Researcher: The target is ornithine lipid N-methyltransferase from Flavobacteriales, and the site is a patch of strands and loops beside a helix.

The target sequence is: MRKMVKPIDFSKAKVIVELGPGNGIFTKGILERMSSDARLYSFELNETFYQHIKSELSDHRLTLLNETAEKIGEVLQADNIEKADYIVSSLPLTVIPTEVKTRILDNAKAHLAEDGAFIQFQYTLNAKKLLEERFDDVKIDFTAANIPPAFVYRCSN

The starting minibinder, 65 residues long, is: QPYYPTPQYDEETGEAYMYIDTDKYEGPDLDTEEGREQDRAFLEELAAFLARVRFLRLLRRLRQQ

The predicted pose of the binder on its target:
């Protein structure tokens, strides 16, 4: 939970994109830490999760979207934003069809600020090759402080 | 010889950690059966390690009483 957001410098982050928030626990953690003038765009394609988060979280900095993560560019451009400072993802990259995850990752890279970071949270140590196809530097942390244990990939250019 | 990170347990703090040398670790090729088997084997070893950590943490708590 806290380990996924630990790589984020909230004092400097103004635009954060979240992919696949699920039950919204990480969403809430980000909102609690981000500055009052920052914006969070959260993409949840699953209707049940989307409605749950919508009913549980009310924050003027949050734009919750029931859209595919492939639409990062369109959504940001509608608000005159070119790049996100951070993109945080809980998407199940190993089970998403290759064509879809390729489009998601290409869109994420295209809309990540040059000095920004893409942060992938998952329970397996098997995404390094996939992420290195798009990012020059991939650092991996492991956390077992909470259950379940997880890997946090920090990807940058 | 493929490099695989090994989880470790710090007896003083009760923390489980893993140093991952990302320059050496290539990860499995999930498009091959061999790579998928390597991934499964790693996850089984990790699960066994974490079960041991849970047990060691319980013993630490009991000793502190």

How do they meet?

Modeller: Every structure and binding effect here is computed, not measured. The target offers a hydrophobic surface formed by Leu125, Ile140, Phe142, Pro149 and Phe151, bordered by the polar Asn126 and Lys128. The binder covers it with a long loop and one face of a helix. Each round alters the template, meaning the best design so far.

Researcher: The first round combines Y19E and Y25F in the binder's loop. Tyr19 has no steady target contact, while Tyr25 rests on target Leu125 and hydrogen-bonds to its backbone.

Modeller: The pair comes out far ahead in the prediction and becomes the template. Glu19 makes no steady contact either. Phe25 loses that hydrogen bond but packs against target Leu125 and Ile140, retaining a backbone bond to Lys128. Binder Thr22 stops packing on Lys128, and Gly27 loses its bond to target Lys129. A less polar ring may suit this patch, though neither substitution is isolated.

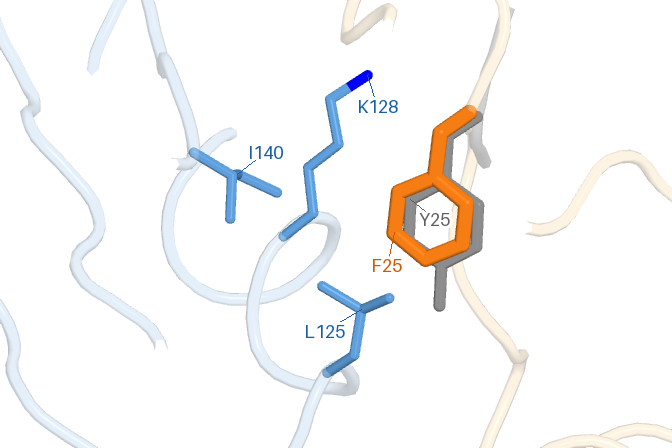
Y25F beside target Leu125, Lys128 and Ile140, with the old side chain gray, the new one orange and target residues blue. Each close-up shows one of several predicted models, with close polar atoms joined by dashes; the text follows the consensus of the predictions, so the two can differ.

Researcher: What about F25V, replacing the ring that lies against target Leu125 and Ile140?

Modeller: Predicted binding is greatly reduced, and no reliable pose emerges. Valine is probably too short to span those two side chains.

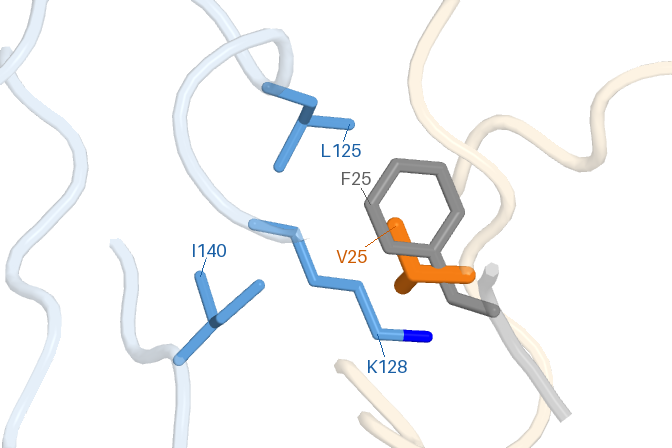
F25V with target Leu125, Lys128 and Ile140.

Researcher: And F25T, putting threonine at that same contact?

Modeller: It scores far below the template, with no trustworthy placement. Threonine has roughly valine's reach and adds a hydroxyl, likely a poor match for hydrophobic neighbours.

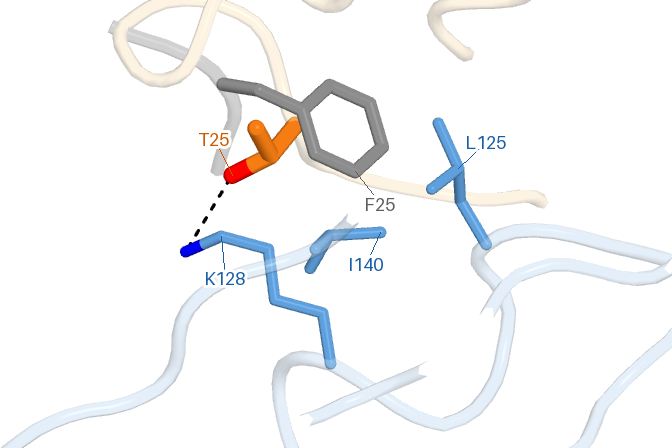
F25T near target Leu125, Lys128 and Ile140.

Researcher: F25W offers those target residues a larger ring.

Modeller: It is predicted to bind far more weakly, and its position is uncertain. Being aromatic is apparently insufficient, perhaps because the indole is too bulky.

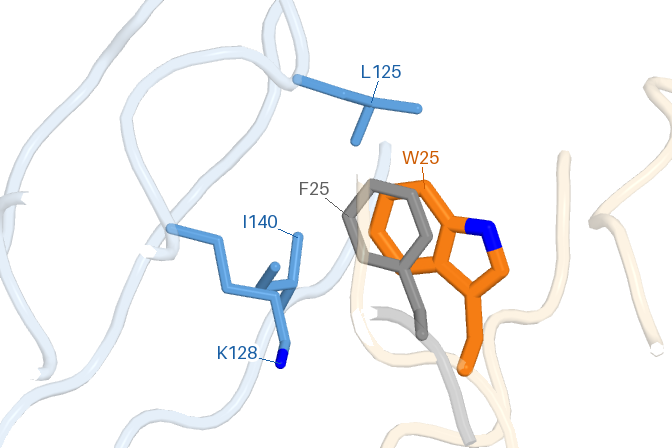
F25W alongside target Leu125, Lys128 and Ile140.

Researcher: How does F25L fare, exchanging the same phenyl ring for a flexible hydrophobic group?

Modeller: It comes out far behind in the prediction, without a dependable pose. Together, these variants suggest that both the size and flatness of phenylalanine matter. Phe25 stays.

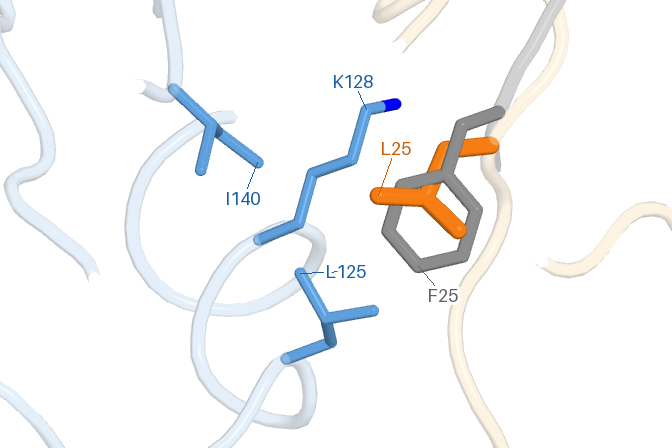
F25L with target Leu125, Lys128 and Ile140.

Researcher: Next are I20D and F25Y together. In the binder's loop, Ile20 touches target Ile140, Asp141 and Phe151, while Phe25 meets Leu125 and Ile140.

Modeller: The pair is predicted to diminish binding sharply, leaving the complex uncertain. Aspartate would bring negative charge onto a hydrophobic surface near target Asp141. Tyr25 is compatible with a pose in the starting design, which casts suspicion on Asp20, but both could contribute.

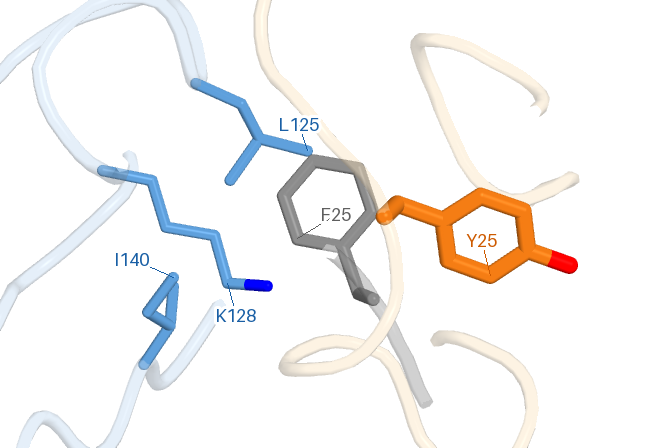
F25Y beside target Leu125, Lys128 and Ile140.

Researcher: What of G27W with L46V? Binder Gly27, in the loop, only grazes target Lys129, and Leu46, on the helix, sits against target Phe142 and Phe151.

Modeller: This variant scores far below the template and cannot be placed confidently. The loop may need glycine's flexibility, or valine may fall short of the aromatic rings. Their effects cannot be separated.

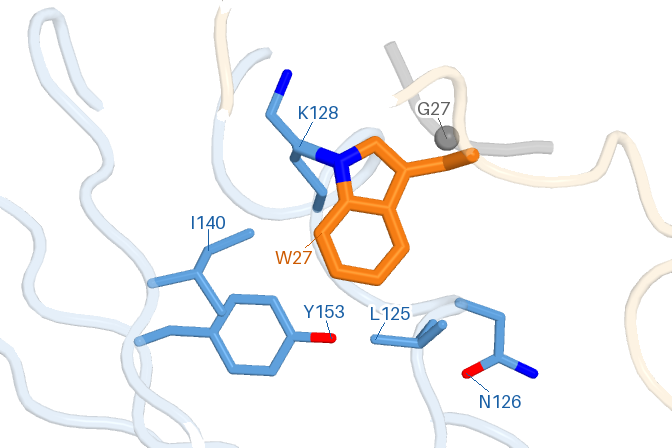
G27W among target Leu125, Asn126, Lys128, Ile140 and Tyr153.

Researcher: I20K alone changes the binder residue covering target Ile140, Asp141 and Phe151.

Modeller: Predicted binding is much reduced, with no credible pose. Although lysine could in principle pair with Asp141, burying its charge probably costs more than that would repay.

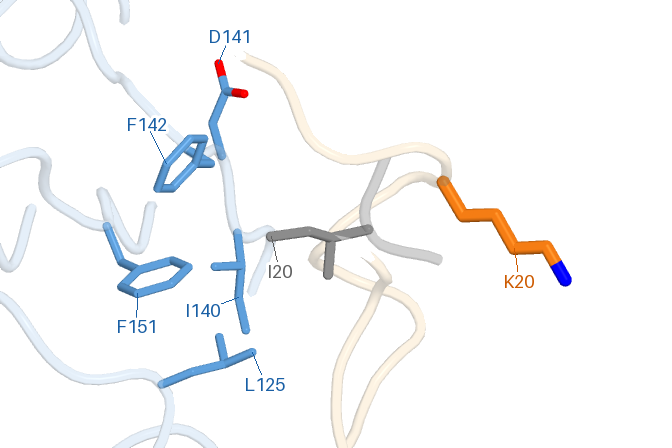
I20K laid onto the earlier design's pose, with target Leu125, Ile140, Asp141, Phe142 and Phe151.

Researcher: On the binder's helix, Phe42 bridges target Leu125 and Phe151. What does F42V do?

Modeller: The variant is predicted to bind much more weakly. Val42 has no steady contact with the target, suggesting that the ring's reach is needed to close the gap.

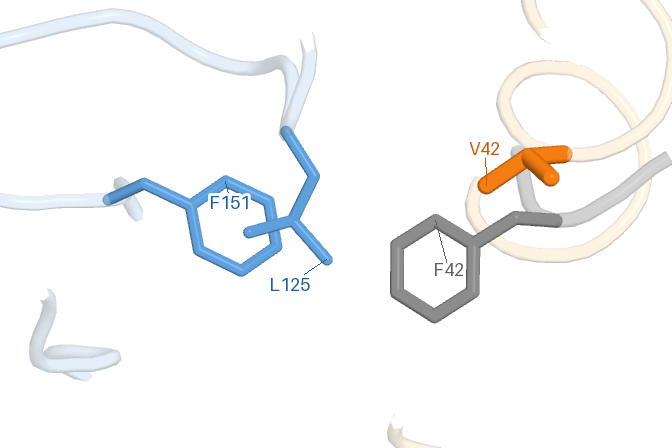
F42V with target Leu125 and Phe151.

Researcher: And L46Q, where the binder's leucine meets target Phe142 and Phe151?

Modeller: It comes out behind in the prediction. Gln46 only brushes target Tyr123 and Phe151. Its polar amide is likely a poorer partner for this aromatic surface.

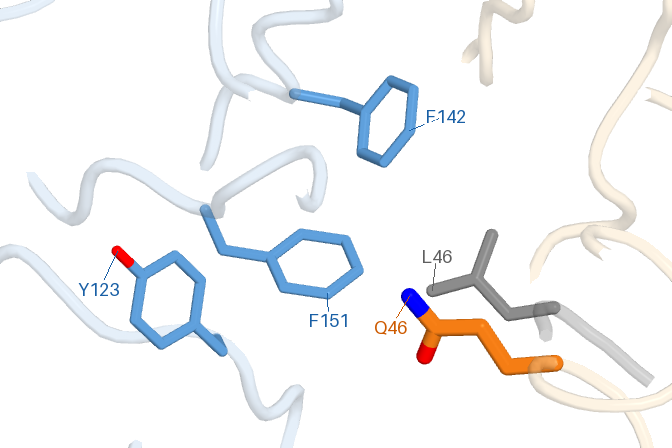
L46Q near target Tyr123, Phe142 and Phe151.

Researcher: One helical turn along, binder Leu50 rests on target Pro149. What happens with L50M?

Modeller: Predicted binding is improved, and this becomes the template. Met50 reaches target Ala144 as well as Pro149. Binder Leu46 also gains contact with Pro149, and Thr22 packs against target Lys128 again. The longer, unbranched side chain probably follows this target loop more closely.

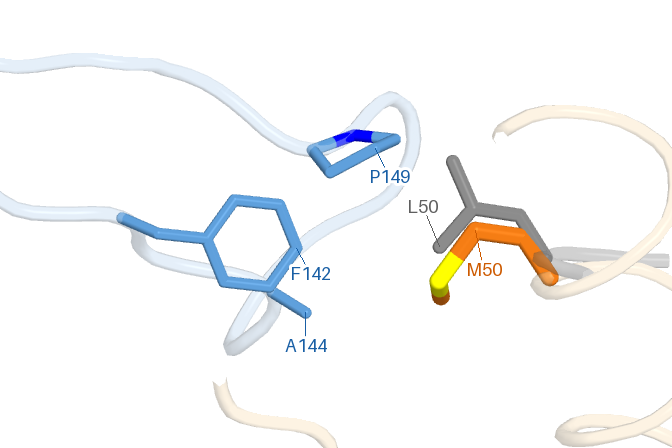
L50M beside target Phe142, Ala144 and Pro149.

Researcher: Now I20Y with G27N. Binder Ile20 lies against target Ile140 and Phe151, and Gly27 just skims target Lys129.

Modeller: The pair scores far below the template, without a reliable pose. Tyrosine might crowd the target's strands, or asparagine might reshape the binder's loop. This round cannot distinguish them.

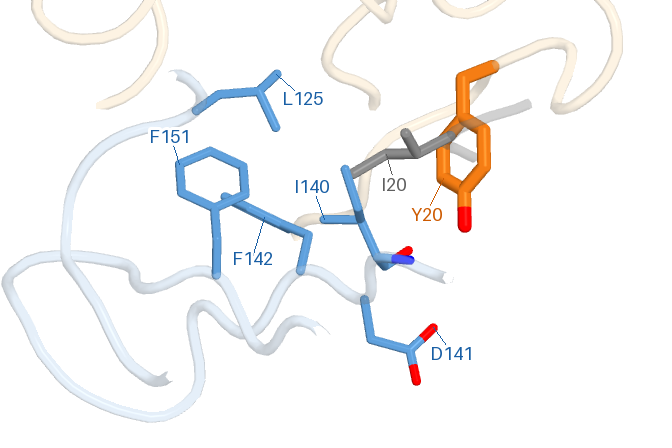
I20Y laid onto the earlier design's pose, with target Leu125, Ile140, Asp141, Phe142 and Phe151.

Researcher: L43H changes a binder helix residue that touches target Thr124.

Modeller: It is predicted to boost binding and joins the template. His43 keeps that contact, adds packing against target Leu125 and hydrogen-bonds to its backbone. Histidine likely suits this loop because one ring can both pack and satisfy a backbone polar group.

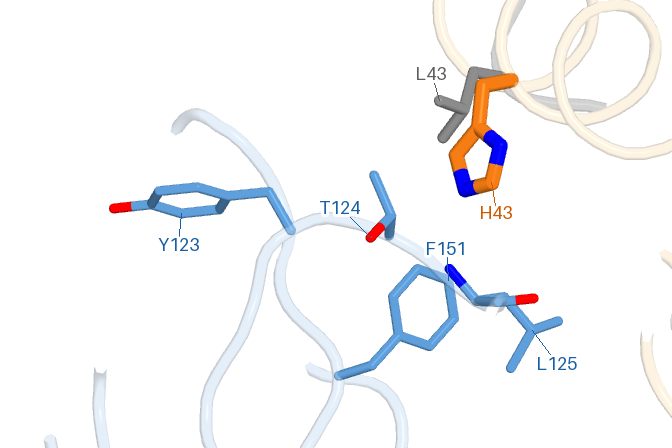
L43H with target Tyr123, Thr124, Leu125 and Phe151.

Researcher: What about I20Y by itself, at the contact with target Ile140 and Phe151?

Modeller: It comes out far behind in the prediction, with no convincing placement. Tyrosine is therefore unfavorable even without G27N, plausibly because it is too large.

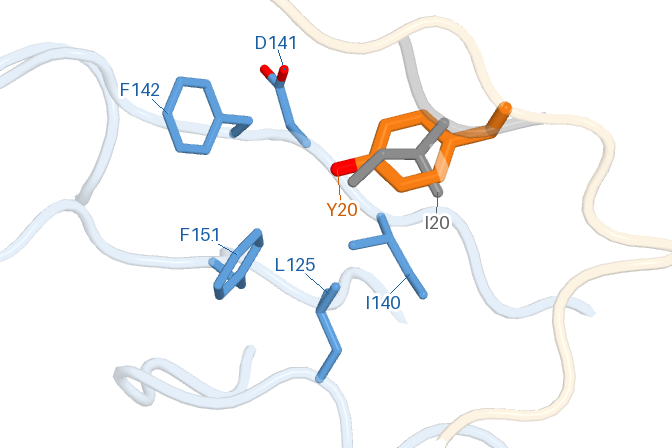
I20Y near target Leu125, Ile140, Asp141, Phe142 and Phe151.

Researcher: Binder Leu46 now touches target Phe142, Pro149 and Phe151. How does L46I compare?

Modeller: It scores below the template. Ile46 makes only glancing contact with Pro149, and binder Leu30 loses target Thr94. Since the two isomers are similarly hydrophobic, branching nearer the backbone probably spoils the fit.

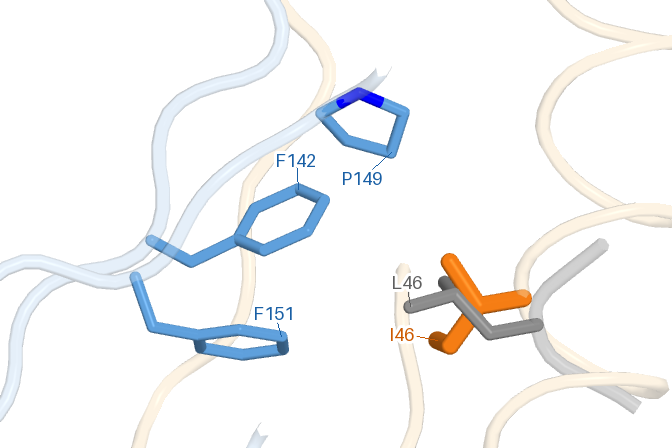
L46I beside target Phe142, Pro149 and Phe151.

Researcher: And T22F? In the binder's loop, Thr22 packs against target Lys128, Lys139 and Ile140. It hydrogen-bonds to the backbone of target Val138, and through its own backbone to Lys128.

Modeller: Predicted binding is greatly reduced, and the pose is unresolved. Phenylalanine removes the hydroxyl and adds bulk, likely disrupting this close polar network.

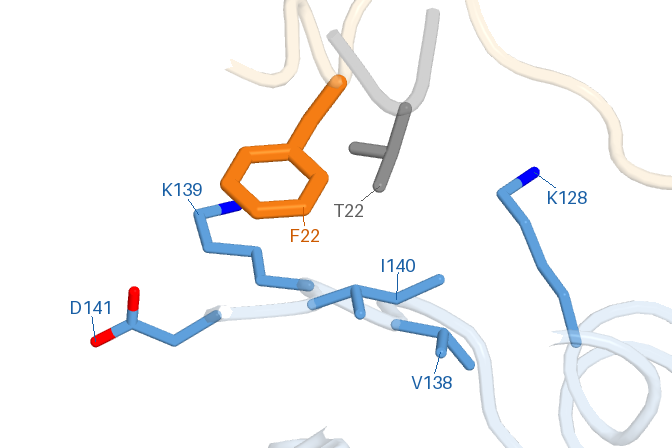
T22F with target Lys128, Val138, Lys139, Ile140 and Asp141.

Researcher: Consider I20F with H43L. Binder Ile20 meets target Ile140 and Phe151, while His43 touches target Thr124 and Leu125 and bonds to the latter's backbone.

Modeller: The variant is predicted to bind far more weakly, with no dependable pose. Leucine cannot make histidine's hydrogen bond, but earlier templates dock with Leu43, so crowding by Phe20 may matter more. The pairing leaves that unproven.

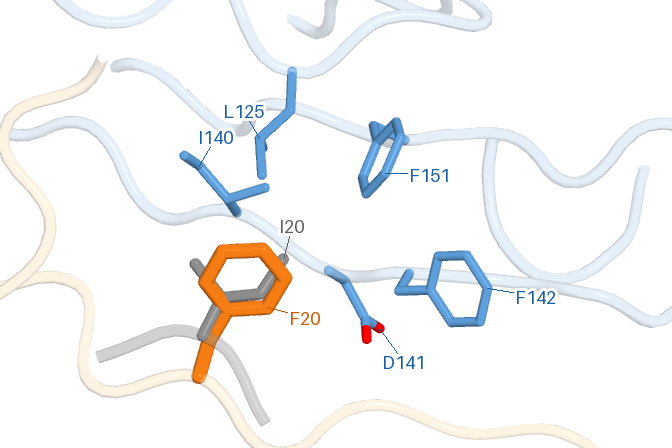
I20F alongside target Leu125, Ile140, Asp141, Phe142 and Phe151.

Researcher: Which design ranks highest overall?

Modeller: The one carrying Y19E, Y25F, L43H and L50M, which is predicted to bind far more tightly than the start and has a confidently modelled interface.

Its sequence is: QPYYPTPQYDEETGEAYMEIDTDKFEGPDLDTEEGREQDRAFHEELAAFMARVRFLRLLRRLRQQ

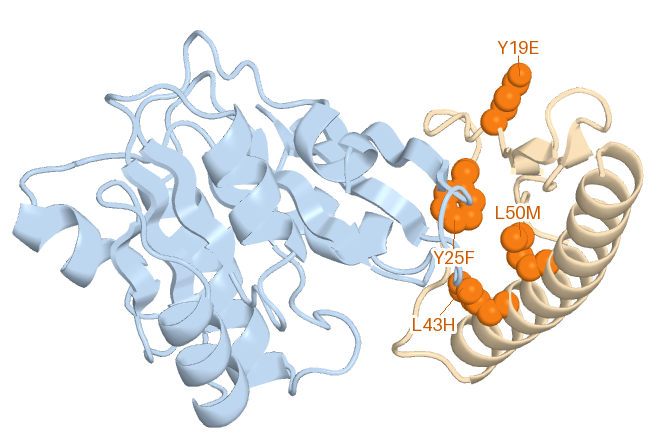
The whole final complex, with the target pale blue, the binder pale orange and side chains that differ from the start as orange spheres.

Researcher: What does this target want from a binder?

Modeller: The predictions favor closely fitted hydrophobic side chains over target Leu125, Ile140, Phe142 and Phe151. On the binder, that means isoleucine at 20, phenylalanine at 25 and 42, and leucine at 46, with a flexible methionine at 50 reaching target Ala144 and Pro149.

Around that core, they favor polar residues that both pack and hydrogen-bond to the target's backbone, namely Thr22 and His43. Binder Met18 also covers the target's aromatic pair, and Asp39 bonds to target Asn126, though neither is varied here.

They disfavor charged or aromatic residues at 20, aliphatic, small polar or oversized replacements at 25, a bulky ring at 22, a short side chain at 42, and polarity or branching near the backbone at 46. Gly27 changes only alongside other substitutions, so its importance remains open. Across this site, the predictions favor matching shape as well as hydrophobicity.